User: The target is an ABM domain-containing protein from Sphingomonadaceae: MSGVKVTFTLKLKPEAIDGFCGALPEMIKETAKRPGFQDLQIVRHGTEPMVIFIETWDTEQAYHDYIAWRTERGEMDGMAAVLAGPPQLDFWPILVASAG

The starting design is a 94-residue minibinder: MVDVKRLYDMSDEELWEELSKYSLEELKEIVMSIGELAKNSERARKGLFNVLRVLLDNDVGIALGLAFFVFDEGDKELREIVREFFREYVRENQ

Where do they meet?

Advisor: Binder helices 5 and 6 cover two largely helical stretches of the target, around A16 to K29 and T71 to V82. The structures and all effects on binding described here are computed, not measured.

User: What does G61T do to the binder?

Advisor: G61, in helix 5, grazes target G19 and A23. With threonine, the design is predicted to bind much more weakly. No reliable bound arrangement emerges, and the original contacts do not explain why.

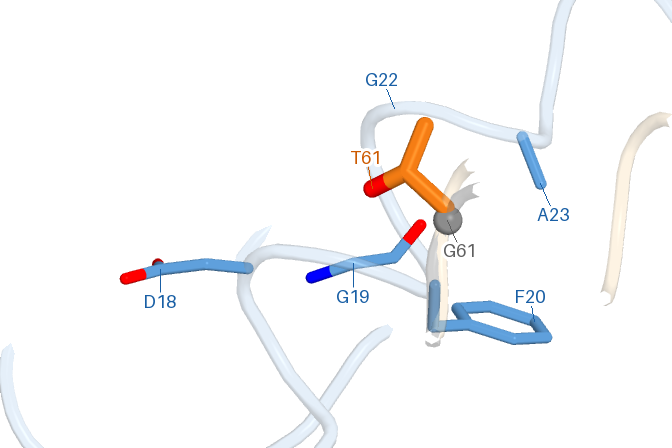
G61T overlaid on the parent's pose near target G19 and A23, with the old side chain gray, the new one orange and target residues blue. Here and below, any dashes link polar atoms that lie close in one sampled model; only those that persist from model to model count as bonds in the text.

User: And L64F+F68Q+F71L?

Advisor: In helix 5, L64 rests on target F20 and V82, and F68 on M27 and E75. F71 lies against target R73, G74 and E75, its backbone hydrogen-bonding to R73. The combination is predicted to weaken binding greatly, leaving the placement uncertain. Reshaping three packing residues may spoil the fit, but none can be singled out.

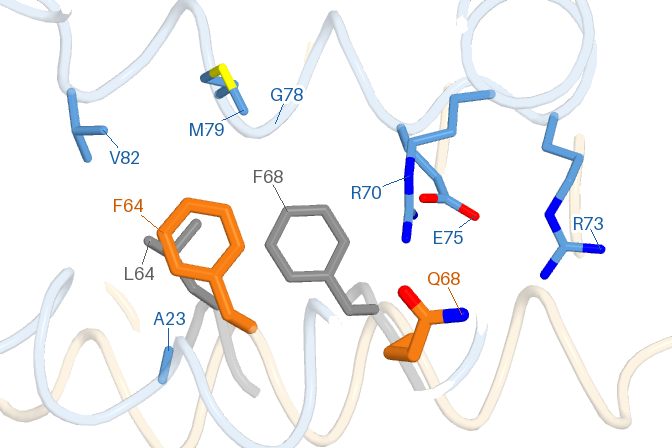
L64F and F68Q near target A23, E75 and V82.

User: What about F71L+D72E+Y89V?

Advisor: F71 covers target R73 to E75. Binder D72 forms a salt bridge with R73 but sits near the similarly charged E26 and E75, while Y89 in helix 6 contacts target A81. Much weaker binding is predicted, with no dependable docking. Trading two aromatic rings for smaller groups may cost packing.

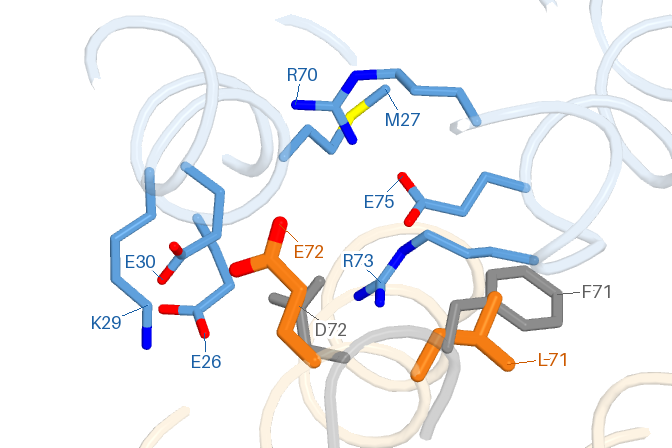
D72E and F71L near target E26, R73 and E75.

User: How does R83Y fare?

Advisor: R83, in helix 6, forms a salt bridge with target D77, lies against G74 and hydrogen-bonds to the E72 backbone. Tyrosine is predicted to weaken binding sharply. The complex is poorly defined, plausibly because a neutral, rigid ring cannot reproduce arginine's polar contacts.

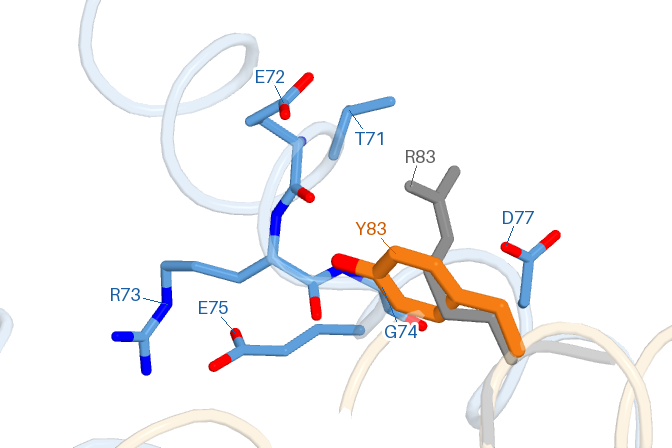
R83Y overlaid on the parent's pose near target E72, G74 and D77.

User: And R83Q?

Advisor: This replaces the same link to target E72, G74 and D77, and the design is predicted to bind more weakly. Glutamine still touches G74 and hydrogen-bonds to D77, but loses the salt bridge and the backbone bond. It seems only a partial substitute.

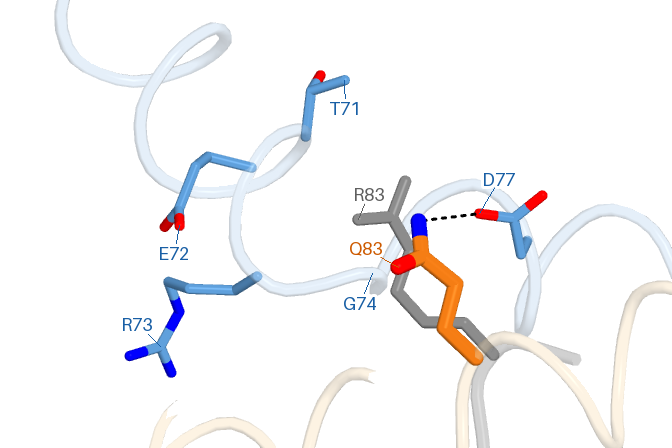
R83Q near target E72, G74 and D77.

User: What happens with K28E+L64I+F68W?

Advisor: K28, in helix 3, skims target E26, while L64 and F68 cover F20, V82, M27 and E75. This variant is predicted to bind far more weakly and has no clear placement. Charge repulsion, altered branching or tryptophan's bulk could each contribute.

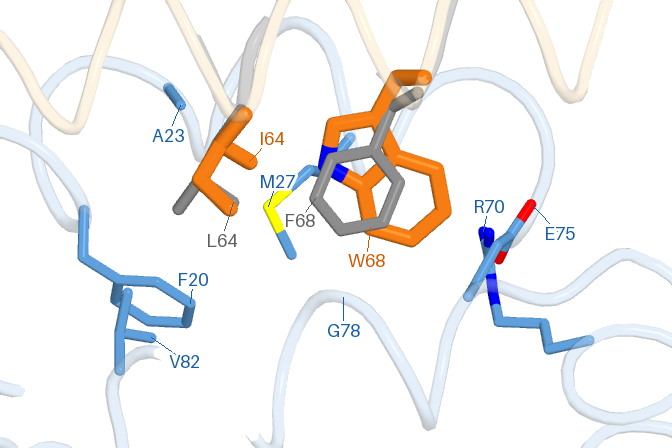
F68W and L64I near target F20, M27 and E75.

User: What about L64A alone?

Advisor: L64 sits against the hydrophobic target residues F20 and V82. The substitution is predicted to weaken binding severely. No convincing complex forms, probably because alanine is too short to fill that space.

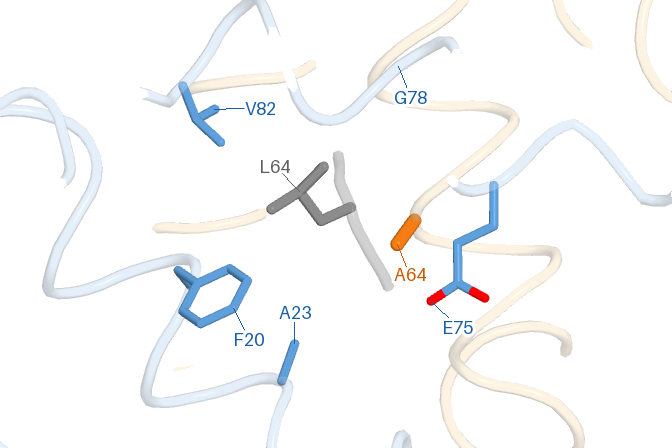
L64A near target F20 and V82.

User: And L64D+F69H+F71Y?

Advisor: L64 contacts target F20 and V82, F69 brushes E26, and F71 spans R73 to E75. The prediction is much weaker binding, without a trustworthy arrangement. Burying aspartate in a hydrophobic patch is a plausible cause, though this round does not isolate it.

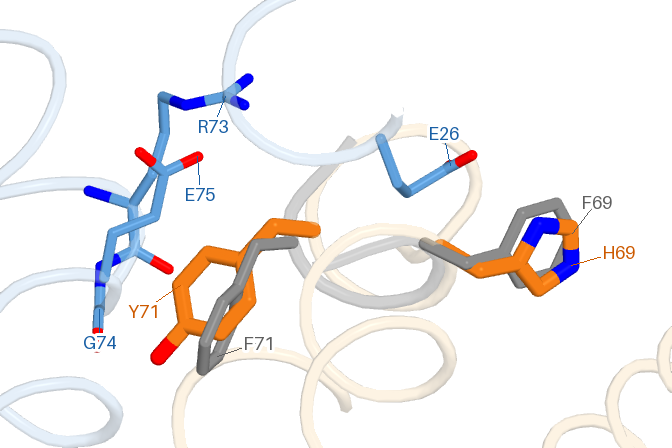
F71Y and F69H overlaid on the parent's pose near target E26, R73 and E75.

User: What does G61A do?

Advisor: G61 lies just within reach of target G19 and A23. Alanine is predicted to weaken binding greatly, again leaving the docking unresolved. The contacts offer no clear reason for so large an effect from one methyl group.

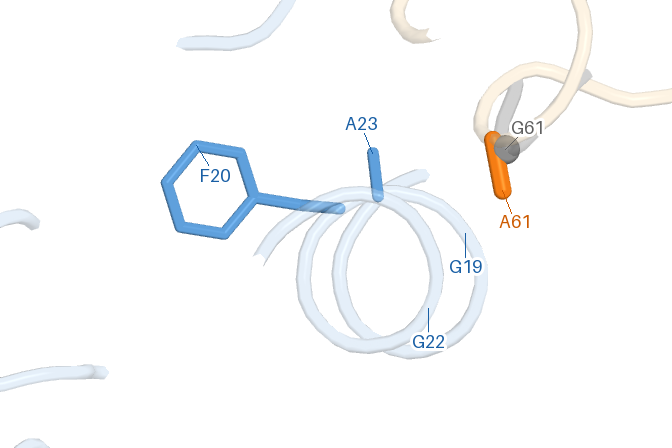
G61A overlaid on the parent's pose near target G19 and A23.

User: And F69L?

Advisor: Binder F69 has only a glancing contact with target E26. The leucine variant is predicted to bind much more weakly, with no settled position. The ring may support the binder's own fold, but that is conjecture.

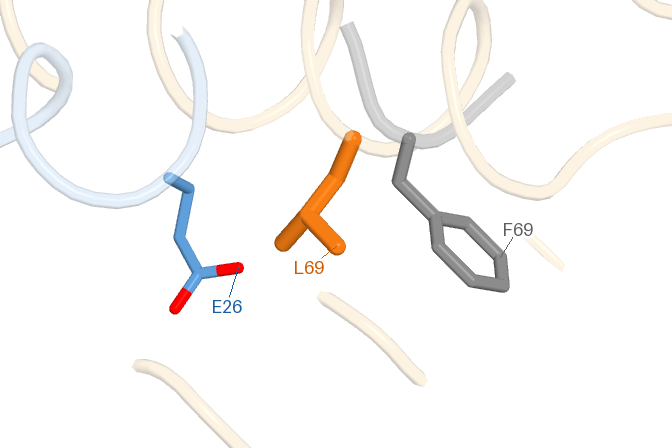
F69L near target E26.

User: How about R79Y?

Advisor: R79, in helix 6, just reaches target R73. A large loss of binding strength is predicted, and the binder's placement becomes unreliable. That marginal contact does not account for it.

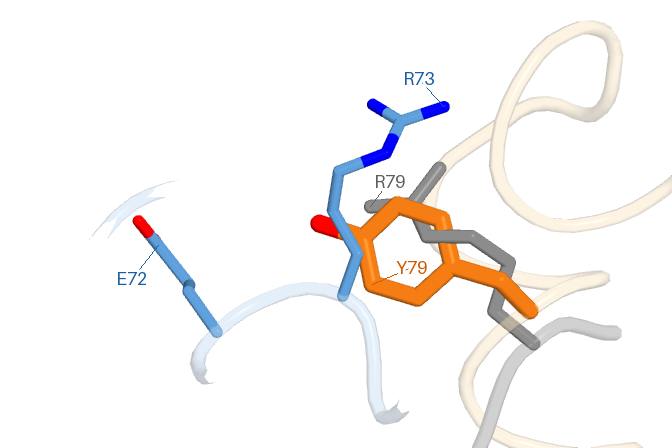
R79Y near target E72 and R73.

User: What comes of L56I?

Advisor: L56, in helix 4, lightly touches target A81 and V82. Isoleucine is predicted to weaken binding. It grazes only A81, and a new salt bridge between binder K28 and target E26 does not compensate. Its branching may fit this helix less well. The starting design is still the parent sequence.

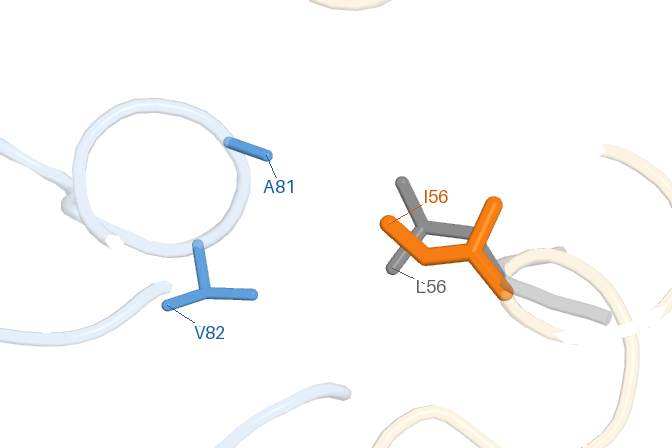
L56I near target A81 and V82.

User: And G65Q?

Advisor: G65, in helix 5, makes little contact with nearby target A23 and E26. With glutamine, the design is predicted to bind more tightly. The side chain lies against both residues, probably adding contact, and replacing glycine may also steady the helix. This becomes the parent sequence.

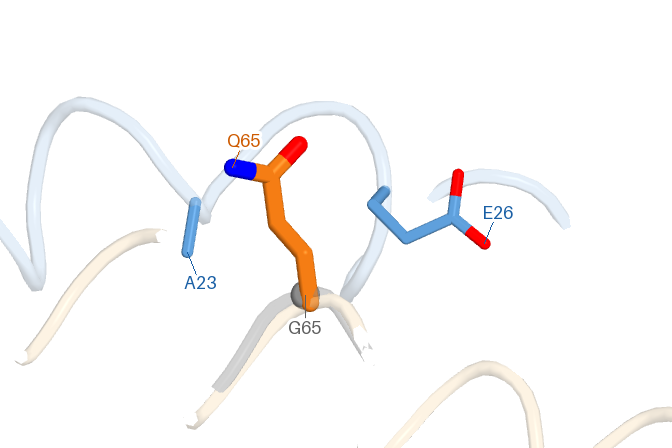
G65Q near target A23 and E26.

User: What does G61T do in this parent sequence?

Advisor: G61 again starts out grazing target G19 and A23. This time the substitution is predicted to strengthen binding. Threonine hydrogen-bonds to the G19 backbone and nestles against G19, G22 and A23, although binder L64 loses contact with target V82. Only Q65 distinguishes this round from the first, so it may settle the helix where threonine can fit. Both substitutions carry forward.

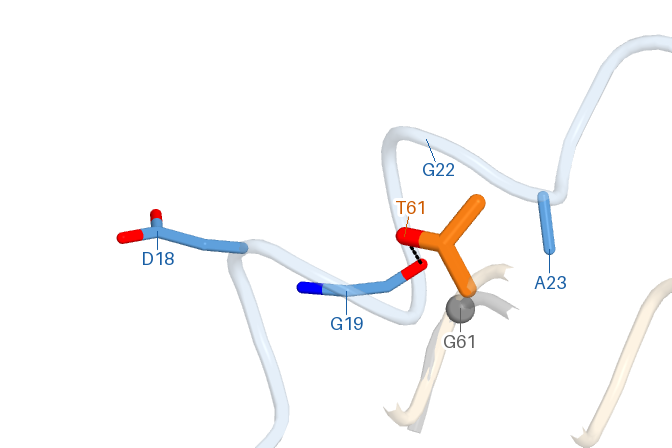
G61T near target G19, G22 and A23.

User: What about T61K+Q65S+F68L?

Advisor: T61 engages target G19, G22 and A23, Q65 contacts A23 and E26, and F68 covers M27 and E75. The resulting design is predicted to bind more tightly. K61 lies along G19 and G22, S65 has no persistent partner, and L68 reaches E26 as well as M27 and E75. Binder R83 gains a hydrogen bond to the target T71 backbone, and binder D72 is no longer close to target E75.

The helix may seat better with less repulsion, but no single substitution can take the credit. All three enter the parent sequence.

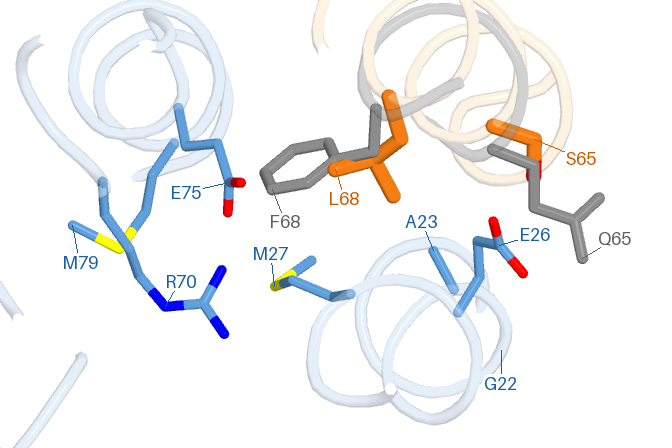
F68L and Q65S near target A23, E26, M27 and E75.

User: And F71L by itself?

Advisor: F71 rests across target R73, G74 and E75. Leucine is predicted to weaken binding. It keeps G74 and E75 but loses R73, and binder R83 loses its bond to the target T71 backbone. The broad ring probably covers this turn better, and the parent sequence retains it.

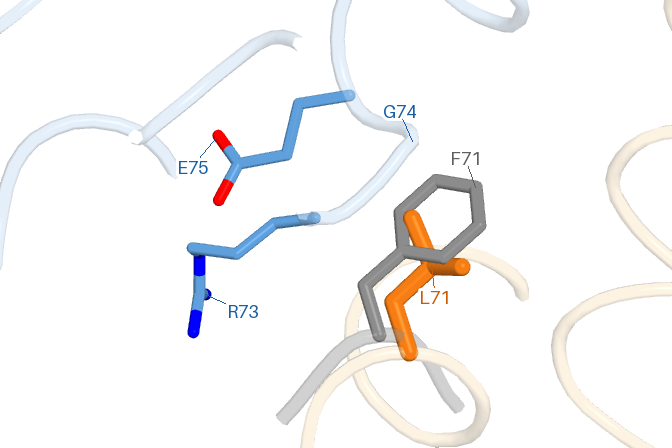
F71L near target R73, G74 and E75.

User: What does K61R do?

Advisor: K61 runs along target G19 and G22. Predicted binding is essentially unchanged. Arginine keeps both contacts and hydrogen-bonds to the G22 backbone, while binder S65 bonds to target E26 and binder D72 is no longer near that acid. These additions bring no evident gain, so either long, basic side chain seems acceptable. K61 stays.

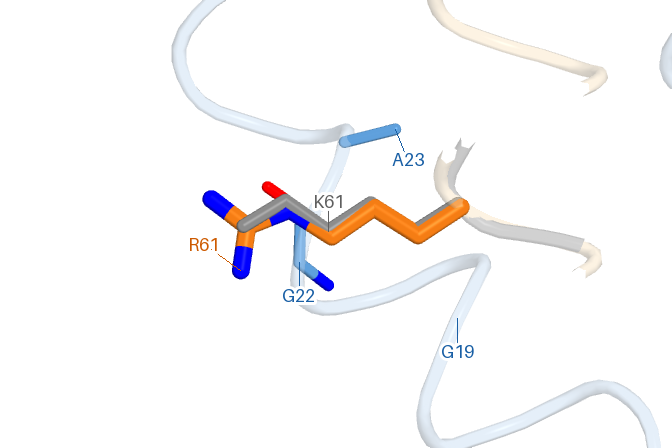
K61R near target G19 and G22.

User: And R83E?

Advisor: R83 now bonds to the target T71 backbone, lies against G74 and pairs with D77. The glutamate variant is predicted to bind far more weakly, with no credible docking. It probably repels D77, consistent with arginine outperforming both neutral replacements.

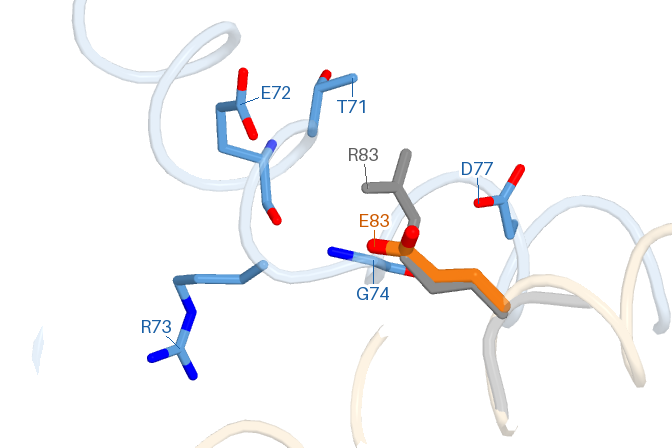
R83E overlaid on the parent's pose near target T71, G74 and D77.

User: Which design comes out best?

Advisor: The one from round 15, which differs from the start by G61K+G65S+F68L: MVDVKRLYDMSDEELWEELSKYSLEELKEIVMSIGELAKNSERARKGLFNVLRVLLDNDVKIALSLALFVFDEGDKELREIVREFFREYVRENQ

It is predicted to bind much more tightly than the starting design, and its interface is modelled with confidence.

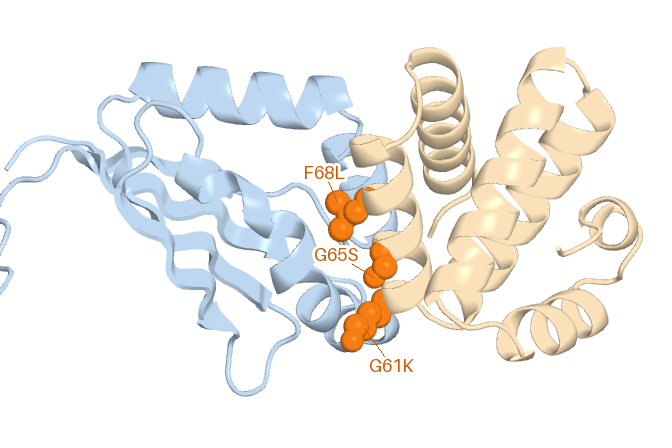
The final complex, with the target pale blue, the binder pale orange and side chains that differ from the start as orange spheres.

User: What does this target want from a binder?

Advisor: The predictions favor hydrophobic packing from helix 5: L64 on target F20 and A23, L68 on E26, M27 and E75, and an aromatic F71 across R73 to E75. Lysine or arginine suits binder position 61, beside target G19 and G22. At 65, glutamine improves on glycine, while serine is supported only in combination.

From helix 6, they favor a positively charged R83 that reaches both target D77 and the nearby backbone. Binder R87 also pairs with D77, and binder D72 with target K29 and R73. Binder V60 covers target A16 and G19, while F86, Y89 and V90 surround A81, though none of these supporting contacts is tested alone.

The predictions argue against shrinking L64 or F71, removing or reversing the charge at 83, and treating lightly contacting L56, F69 and R79 as free to change. Context matters too: G61T is predicted to weaken binding with G65 but strengthen it with Q65.